Engineer: The target is an Lrp/AsnC family transcriptional regulator from the TACK group: MDEVDKKLLELLKHDARLSFVELGSRVGLSEAAVRRRVKRLQETGIIKRFTIDIEVGQAASALTLIAVAPSVPTSDVSAKIKDLPAVHRVYEITGQYDIAALITGTNIAEVNASIDMIRRSEGVATTNTIIILREIT

The starting antibody Fv, numbered sequentially along its heavy (H:) and light (L:) chains, is: VH: QVQLVQSGAEVKKPGASVKVSCKASGYTFTAYNIHWVRQAPGQGLEWMGWIKPLIGETNYAQKFQGRVTMTRDTSISTAYMELSRLRSDDTAVYYCARIPFWYLRDSGESNEYWGQGTLVTVSS VL: DIQMTQSPSSLSASVGDRVTITCRASQSVSKFFNWYQQKPGKAPKLLIYAASNLQSGVPSRFSGSGSGTDFTLTISSLQPEDFATYYCQQHRSRPLTFGQGTKVEIK

This is the structural model for those sequences.
Amino acid sequence: MDEVDKKLLELLKHDARLSFVELGSRVGLSEAAVRRRVKRLQETGIIKRFTIDIEVGQAASALTLIAVAPSVPTSDVSAKIKDLPAVHRVYEITGQYDIAALITGTNIAEVNASIDMIRRSEGVATTNTIIILREIT
Amino acid sequence: QVQLVQSGAEVKKPGASVKVSCKASGYTFTAYNIHWVRQAPGQGLEWMGWIKPLIGETNYAQKFQGRVTMTRDTSISTAYMELSRLRSDDTAVYYCARIPFWYLRDSGESNEYWGQGTLVTVSS
Amino acid sequence: DIQMTQSPSSLSASVGDRVTITCRASQSVSKFFNWYQQKPGKAPKLLIYAASNLQSGVPSRFSGSGSGTDFTLTISSLQPEDFATYYCQQHRSRPLTFGQGTKVEIK
């Protein structure tokens, strides 16, 4: 990955709707050269996906901290939690807890259902759930 | 009481597609993943993939990647599995199931439920 | 993919016999492991979850043991209704995989 690729990534991180022509003008390349570089960055997994952020009314979120029981590896627990319906992100962390899970649902009932499922799951020793009142972006 | 009720048996020709439905009742449809498992006559069980009904995210076994599409309609609590470019070796009973990746430690129940199965026969 | 190898593939036993079925995973599945019973024309029925936990409504003559790669299903005293095919299954990682099955027949 060279300096041109790094510049393309920075531009796309700020505005992923920039055309290949506009990207090319900013890095000094043709549209075709940019297209090939972006395709390669996607194929190698450096660009994981293009997506959007949206605001949906009545959305609810929680951050659940999870202490893992010694009977199961932390990585197995974190992988299983990531597959739960309302889990958006999972972090393996240090300190009192081993895992942090970001849970997002369309309403608080969905969030609570996921929190309860995590708390009662095999390999989960304790949980501490923090309801997210507002995200500052 | 949790139920998964599947659509009826189908007979298809090679090259066609089949779409099997799985209607869920007795629970919050978006709270659990739906899995699809098939069984050819006289053979064992083969996992095909799953769908997260809440967001529509899917995961397919590599064998079926490119031929299988799993969808759902949350308004009627129904999951669907579509298999395209059918071959004679796709003849099987197709099951939907609510298979938890994670079993609850403080319950005597697994929260696992299976549909009754749908026979799909592929013959020329 | 994690391969699940059951042994034996079939067995014949008499009512009252102790029956043992084994399953080996090609790599550790920890306790993310189930046993199923399937009768002809029916969906699989979960017997044992988390390697050793008896599913509600399953008779106490069924038991499971093991962790990691080697697992055992035991029927302490075989009954006429236990004629079925038994499958092991791992759910530690995708794809979920089943053993090839063990058919239990009455002598």

Analyst: All structures and binding outcomes here are computed predictions, with no measurements behind them.

Engineer: What happens with H:T30Y, H:Y32F, H:L104V and L:R92K?

Analyst: The design is predicted to bind more weakly, so the parent stays. In the parent, H:Thr30 hydrogen-bonds to the target's Glu110, H:Tyr32 rests on Met117, H:Leu104 lies against Arg120, and L:Arg92 forms a salt bridge with Asp76. Unprefixed residues are always the target's. The variant cannot be placed reliably, so the cause is unclear.

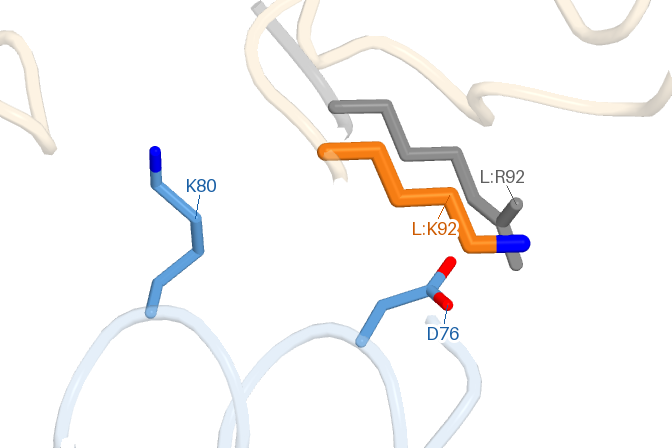
L:R92K beside target Asp76 and Lys80, with the old side chain gray, the new one orange and target residues blue. Each close-up shows one of several predicted models, with close polar atoms joined by dashes; some don't hold up in repeat predictions, and the text doesn't count them.

Engineer: And H:K52E, H:L104Y and L:R92H?

Analyst: This is a poorer predicted binder, again with an uncertain placement. H:Lys52 sits near the like-charged Lys82, which makes glutamate look attractive. But it also donates a hydrogen bond to that residue's backbone, which glutamate cannot do. That loss may matter, as may disturbing the contacts with Arg120 and Asp76.

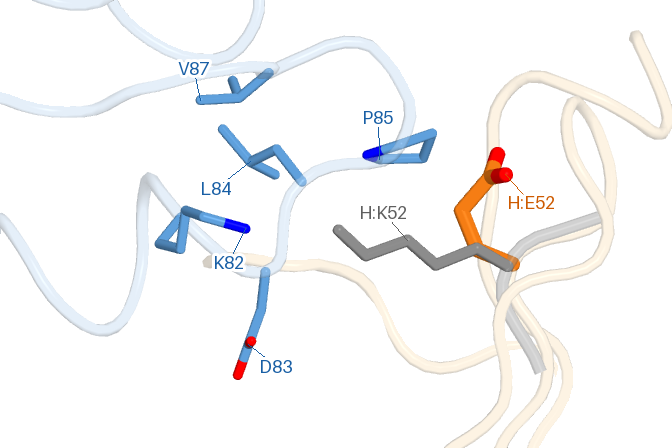
H:K52E laid onto the parent's pose, near target Lys82, Asp83 and Pro85.

Engineer: How about H:N33P, H:K52H, H:L54K and H:S107D?

Analyst: Predicted binding is about unchanged, and the parent is kept. H:Pro33 loses asparagine's hydrogen bond to the Asp83 backbone, and H:His52 retains only the contact with Pro85. Meanwhile H:Lys54 trades packing on Ala86 for a salt bridge to Glu110, and H:Asp107 pairs with Arg120. The new charge pairs may offset the lost backbone bonds.

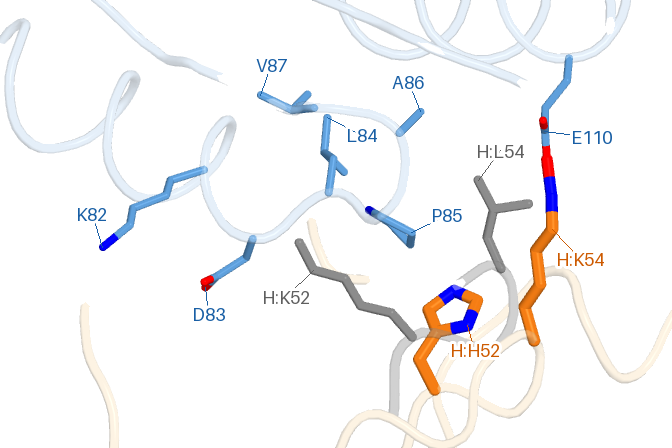
H:K52H and H:L54K with target Lys82 through Val87 and Glu110.

Engineer: What about H:A31P, H:L54Y, H:D106S and L:R94K?

Analyst: The set is predicted to be harmful. Serine cannot reproduce the salt bridge from H:Asp106 to Arg120, and the swaps also alter the partners of Ala86 and Asp83. With no trustworthy model of this complex, those remain possible explanations only.

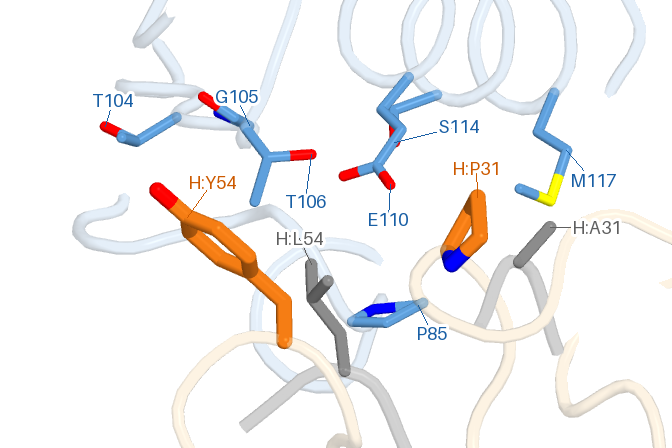
H:L54Y and H:A31P near target Pro85, Glu110 and Met117.

Engineer: What do H:E57L, H:F101Y and H:S107G do?

Analyst: This design is predicted to bind far more tightly and becomes the parent. H:Glu57 had no stable partner, whereas leucine packs against His88. H:Phe101 lay on Lys80 and Asp83; tyrosine nestles among Lys80, Leu84, Met117 and Ser121, and hydrogen-bonds to that serine. A ring with a polar tip plausibly suits this partly hydrophobic patch. H:Gly107 makes no lasting contact, while H:Ile55 now reaches Ala86. The credit belongs to the swaps as a group.

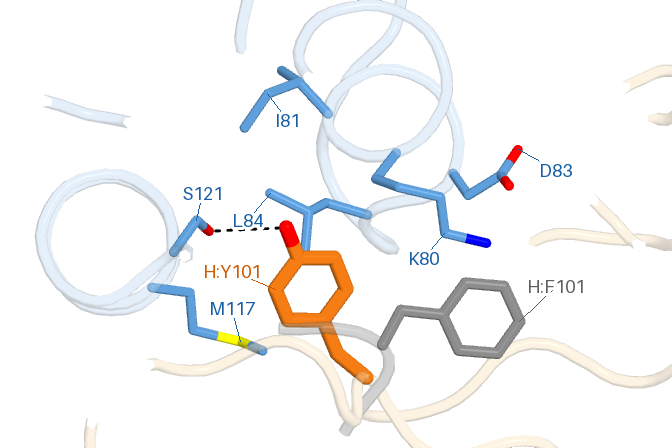
H:F101Y among target Lys80, Leu84, Met117 and Ser121.

Engineer: From that parent, what of H:N33Q, H:Y103R and H:R105Q?

Analyst: It is expected to be a weaker binder. H:Gln33 preserves the bond to Asp83, but the other two positions disengage. H:Tyr103 had packed against Lys80 and paired its backbone with Glu122. H:Arg105 had hydrogen-bonded to the backbones of Arg119, Arg120, Ser121 and Val124. H:Tyr101 also loses its Ser121 bond, suggesting that the CDR-H3 loop grips as a unit.

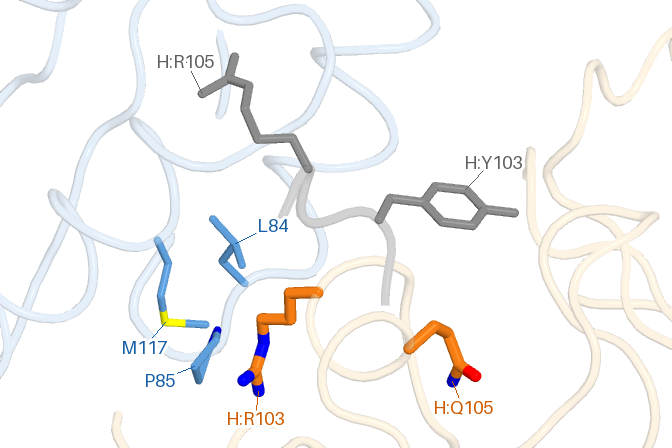
H:R105Q and H:Y103R, with the parent laid onto the new pose, and target Leu84, Pro85 and Met117.

Engineer: And H:T30Y, H:L54A and L:R92Y?

Analyst: That combination is far inferior by the score. H:Tyr30 gains packing on Ala109 and Glu110, but the small H:Ala54 gives up Ala86, touching Pro85 and Glu110. L:Arg92 had a hydrogen bond to Ser75 and a salt bridge to Asp76; tyrosine here only grazes Asp76 and Ala79. Those losses may outweigh the gain, though no single swap is isolated.

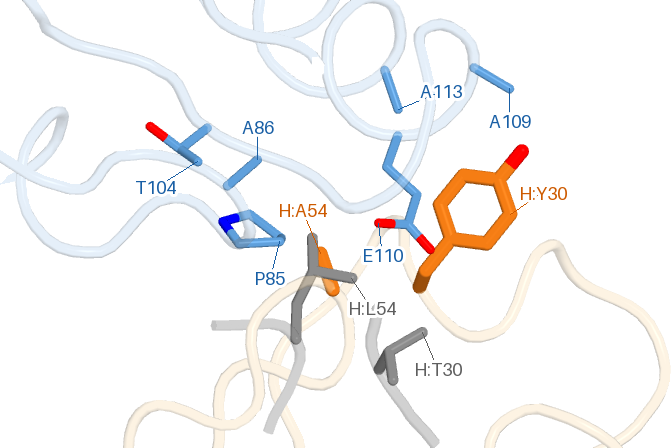
H:L54A and H:T30Y near target Pro85, Ala86, Ala109 and Glu110.

Engineer: How do H:K52V and L:F32H fare?

Analyst: Predicted binding is much weaker, and the complex has no dependable arrangement. In this parent, H:Lys52 hydrogen-bonds to the backbones of Lys82, Leu84 and Val87. Valine has neither the reach nor the donor for that. Histidine also offers a smaller, more polar ring where L:Phe32 covered Asp76 and Lys80. Either could contribute.

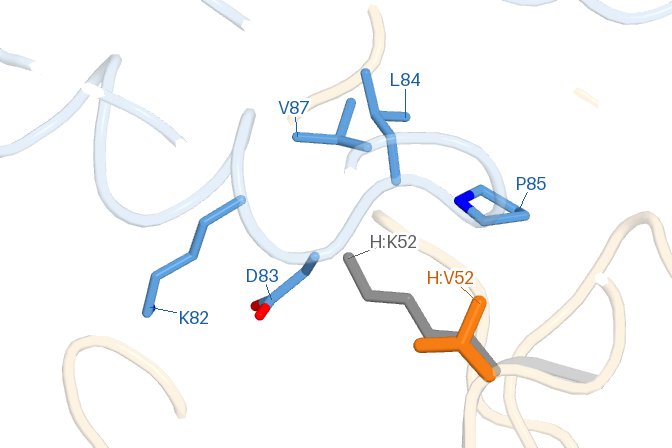
H:K52V laid onto the parent's pose, beside target Lys82, Leu84 and Val87.

Engineer: What comes of H:L54A, H:L104G and H:R105K?

Analyst: They give a poorer predicted binder. H:Ala54 only brushes the target, and glycine removes the side chain that H:Leu104 laid against Arg120. H:Lys105 forms a salt bridge with Glu122 in place of arginine's backbone bonds, while H:Tyr101 and H:Tyr103 leave Lys80. One new charge pair seems not to repay the loosened loop.

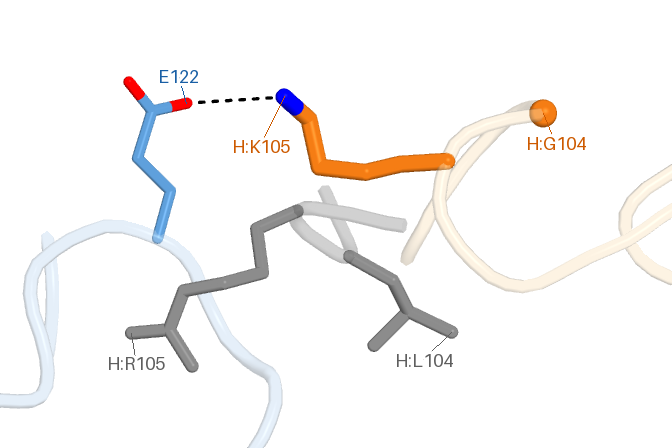
H:R105K and H:L104G, with the parent laid onto the new pose, and target Glu122.

Engineer: And H:L54F with H:R105L?

Analyst: The pair is predicted to be harmful. H:Phe54 keeps leucine's contacts with Ala86 and Glu110 and adds Pro85 and Gly105, so a ring appears to fit. H:Leu105, however, has no side-chain donor and loses its hold on the target, and H:Tyr101 loses its Ser121 bond. I suspect position 105, although the pair cannot establish that.

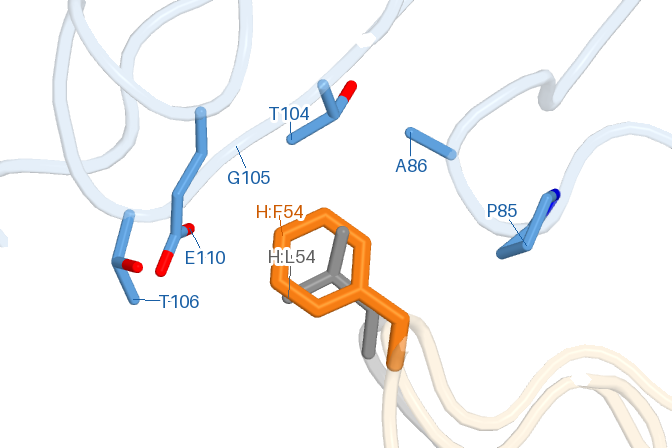
H:L54F beside target Pro85, Ala86, Gly105 and Glu110.

Engineer: What about H:D106I, L:F32N and L:R94W?

Analyst: This is expected to be a much weaker binder. Isoleucine forfeits the salt bridge from H:Asp106 to Arg120. L:Asn32 hydrogen-bonds to Lys80 but lacks phenylalanine's broad packing. L:Trp94 lies against Lys82 and Asp83, where arginine had faced the like charge of Lys82. Any relief there appears outweighed, and H:Tyr103 also loses its backbone bond to Glu122.

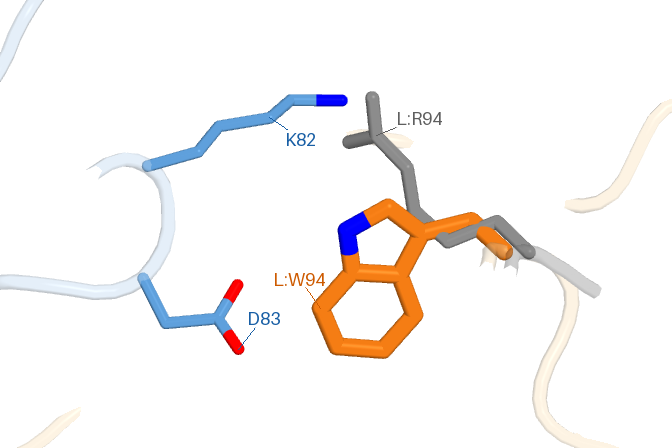
L:R94W next to target Lys82 and Asp83.

Engineer: What do H:A31S and L:R94N give?

Analyst: A design predicted to bind more tightly, which becomes the parent. H:Ser31 skims Pro85 just as alanine did. L:Asn94 makes no stable contact, but removes the positive charge beside Lys82, so reduced repulsion is a plausible reason. H:Leu54 gains Pro85, yet H:Tyr101 loses its Lys80 contact and Ser121 bond, so the contacts explain the gain only partly.

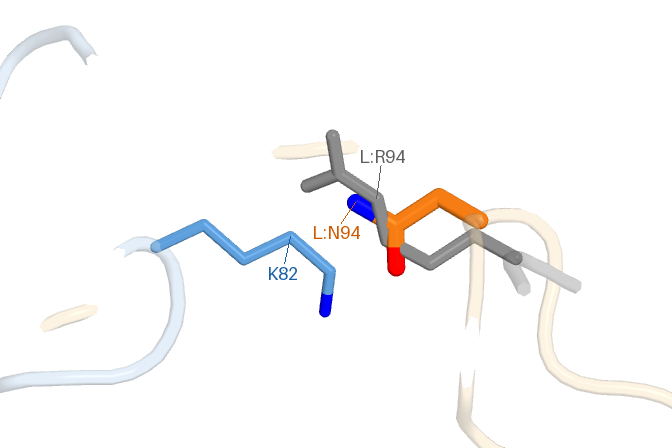
L:R94N beside target Lys82.

Engineer: How about H:Y103F and H:R105K?

Analyst: Together they are predicted to be harmless, without improving on the parent, which stays. H:Phe103 keeps the backbone bond to Glu122 and packs on Lys80, Ser121 and Glu122, so the hydroxyl looks dispensable. This time H:Lys105 preserves the bonds to Arg119, Arg120 and Val124. Its earlier disengagement may have reflected the accompanying swaps, such as the neighboring glycine.

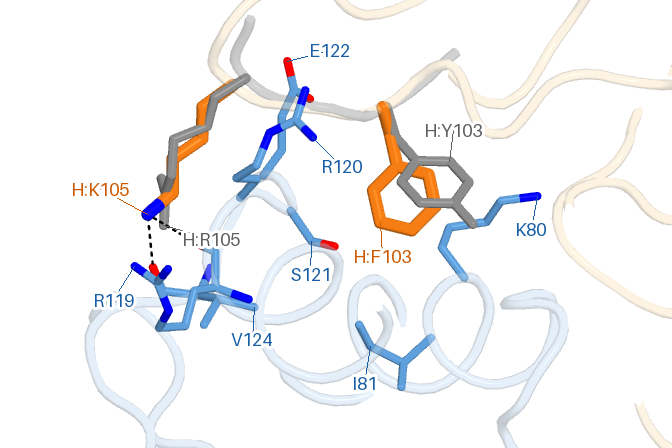
H:R105K and H:Y103F with target Lys80, Arg119 through Glu122, and Val124.

Engineer: And H:L57I with H:L104R?

Analyst: The design is predicted to bind far more weakly. H:Ile57 still lies against His88, as leucine did. H:Arg104, though, hardly meets Arg120, and H:Asp106 loses its salt bridge to that residue. Placing a positive charge by the target's arginine is the likelier cause, though it is not tested alone.

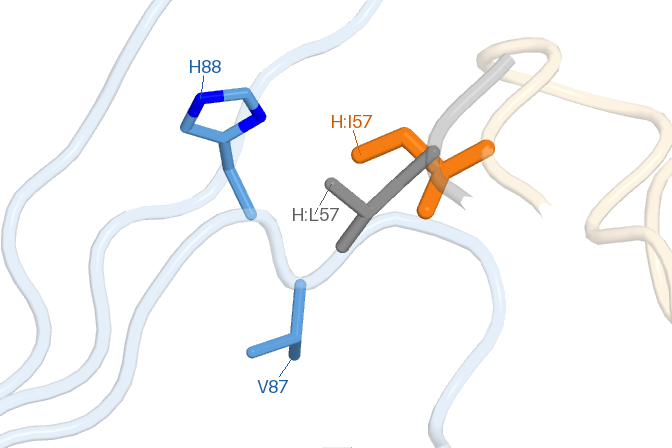
H:L57I beside target Val87 and His88.

Engineer: What happens with H:W102Y, H:G107S, H:G108P and L:R92Y?

Analyst: This is a better predicted binder and becomes the parent. L:Tyr92 gives up the Asp76 salt bridge, but keeps a hydrogen bond to Ser75 and packs on Ala79. The same swap appeared in a much poorer predicted binder, so context seems to matter. H:Tyr102, like the tryptophan in the parent, has no stable contact, nor does H:Pro108, and H:Ser107 only grazes Arg120. H:Tyr101 regains Lys80 and its Ser121 bond. Proline may stiffen the loop helpfully, but that is inference.

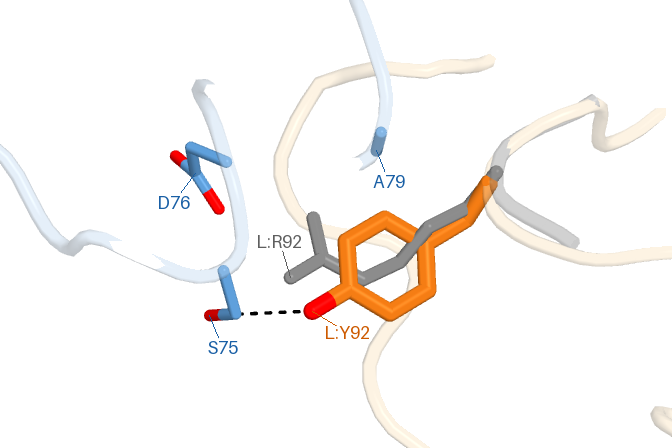
L:R92Y with target Ser75, Asp76 and Ala79.

Engineer: Which design is best overall?

Analyst: That one, which is confidently modelled and predicted to bind far more tightly than the start. It carries H:A31S, H:E57L, H:F101Y, H:W102Y, H:G108P, L:R92Y and L:R94N, with serine restored at heavy position 107: VH: QVQLVQSGAEVKKPGASVKVSCKASGYTFTSYNIHWVRQAPGQGLEWMGWIKPLIGLTNYAQKFQGRVTMTRDTSISTAYMELSRLRSDDTAVYYCARIPYYYLRDSPESNEYWGQGTLVTVSS VL: DIQMTQSPSSLSASVGDRVTITCRASQSVSKFFNWYQQKPGKAPKLLIYAASNLQSGVPSRFSGSGSGTDFTLTISSLQPEDFATYYCQQHYSNPLTFGQGTKVEIK

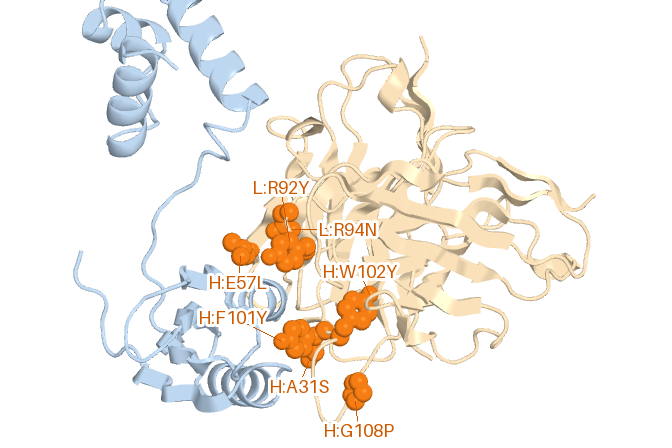
The whole final complex, target pale blue and binder pale orange, with side chains that differ from the start as orange spheres.

Engineer: So what does this target want from a binder?

Analyst: The predictions favor long, positive hydrogen-bond donors aimed at its exposed backbone: H:Lys52 at Lys82, Leu84 and Val87, and arginine, or in the right setting lysine, at heavy position 105 for Arg119 and Val124. H:Asn33 adds a bond to the Asp83 backbone.

They also favor H:Tyr101 against Leu84, Met117 and Ser121, an aromatic ring at heavy position 103, and H:Leu104 with the acidic H:Asp106 around Arg120. Hydrophobic H:Leu54, H:Ile55 and H:Leu57 cover Pro85, Ala86 and His88, while L:Phe32 and L:Tyr92 cover the helix from Ser75 to Lys80.

They argue against a positive charge at heavy position 104 or light position 94, shrinking H:Leu54 or H:Leu104, polar replacements for L:Phe32, and losing the backbone bonds or the Arg120 salt bridge without compensation. Since the swaps always come in groups, each preference remains an inference.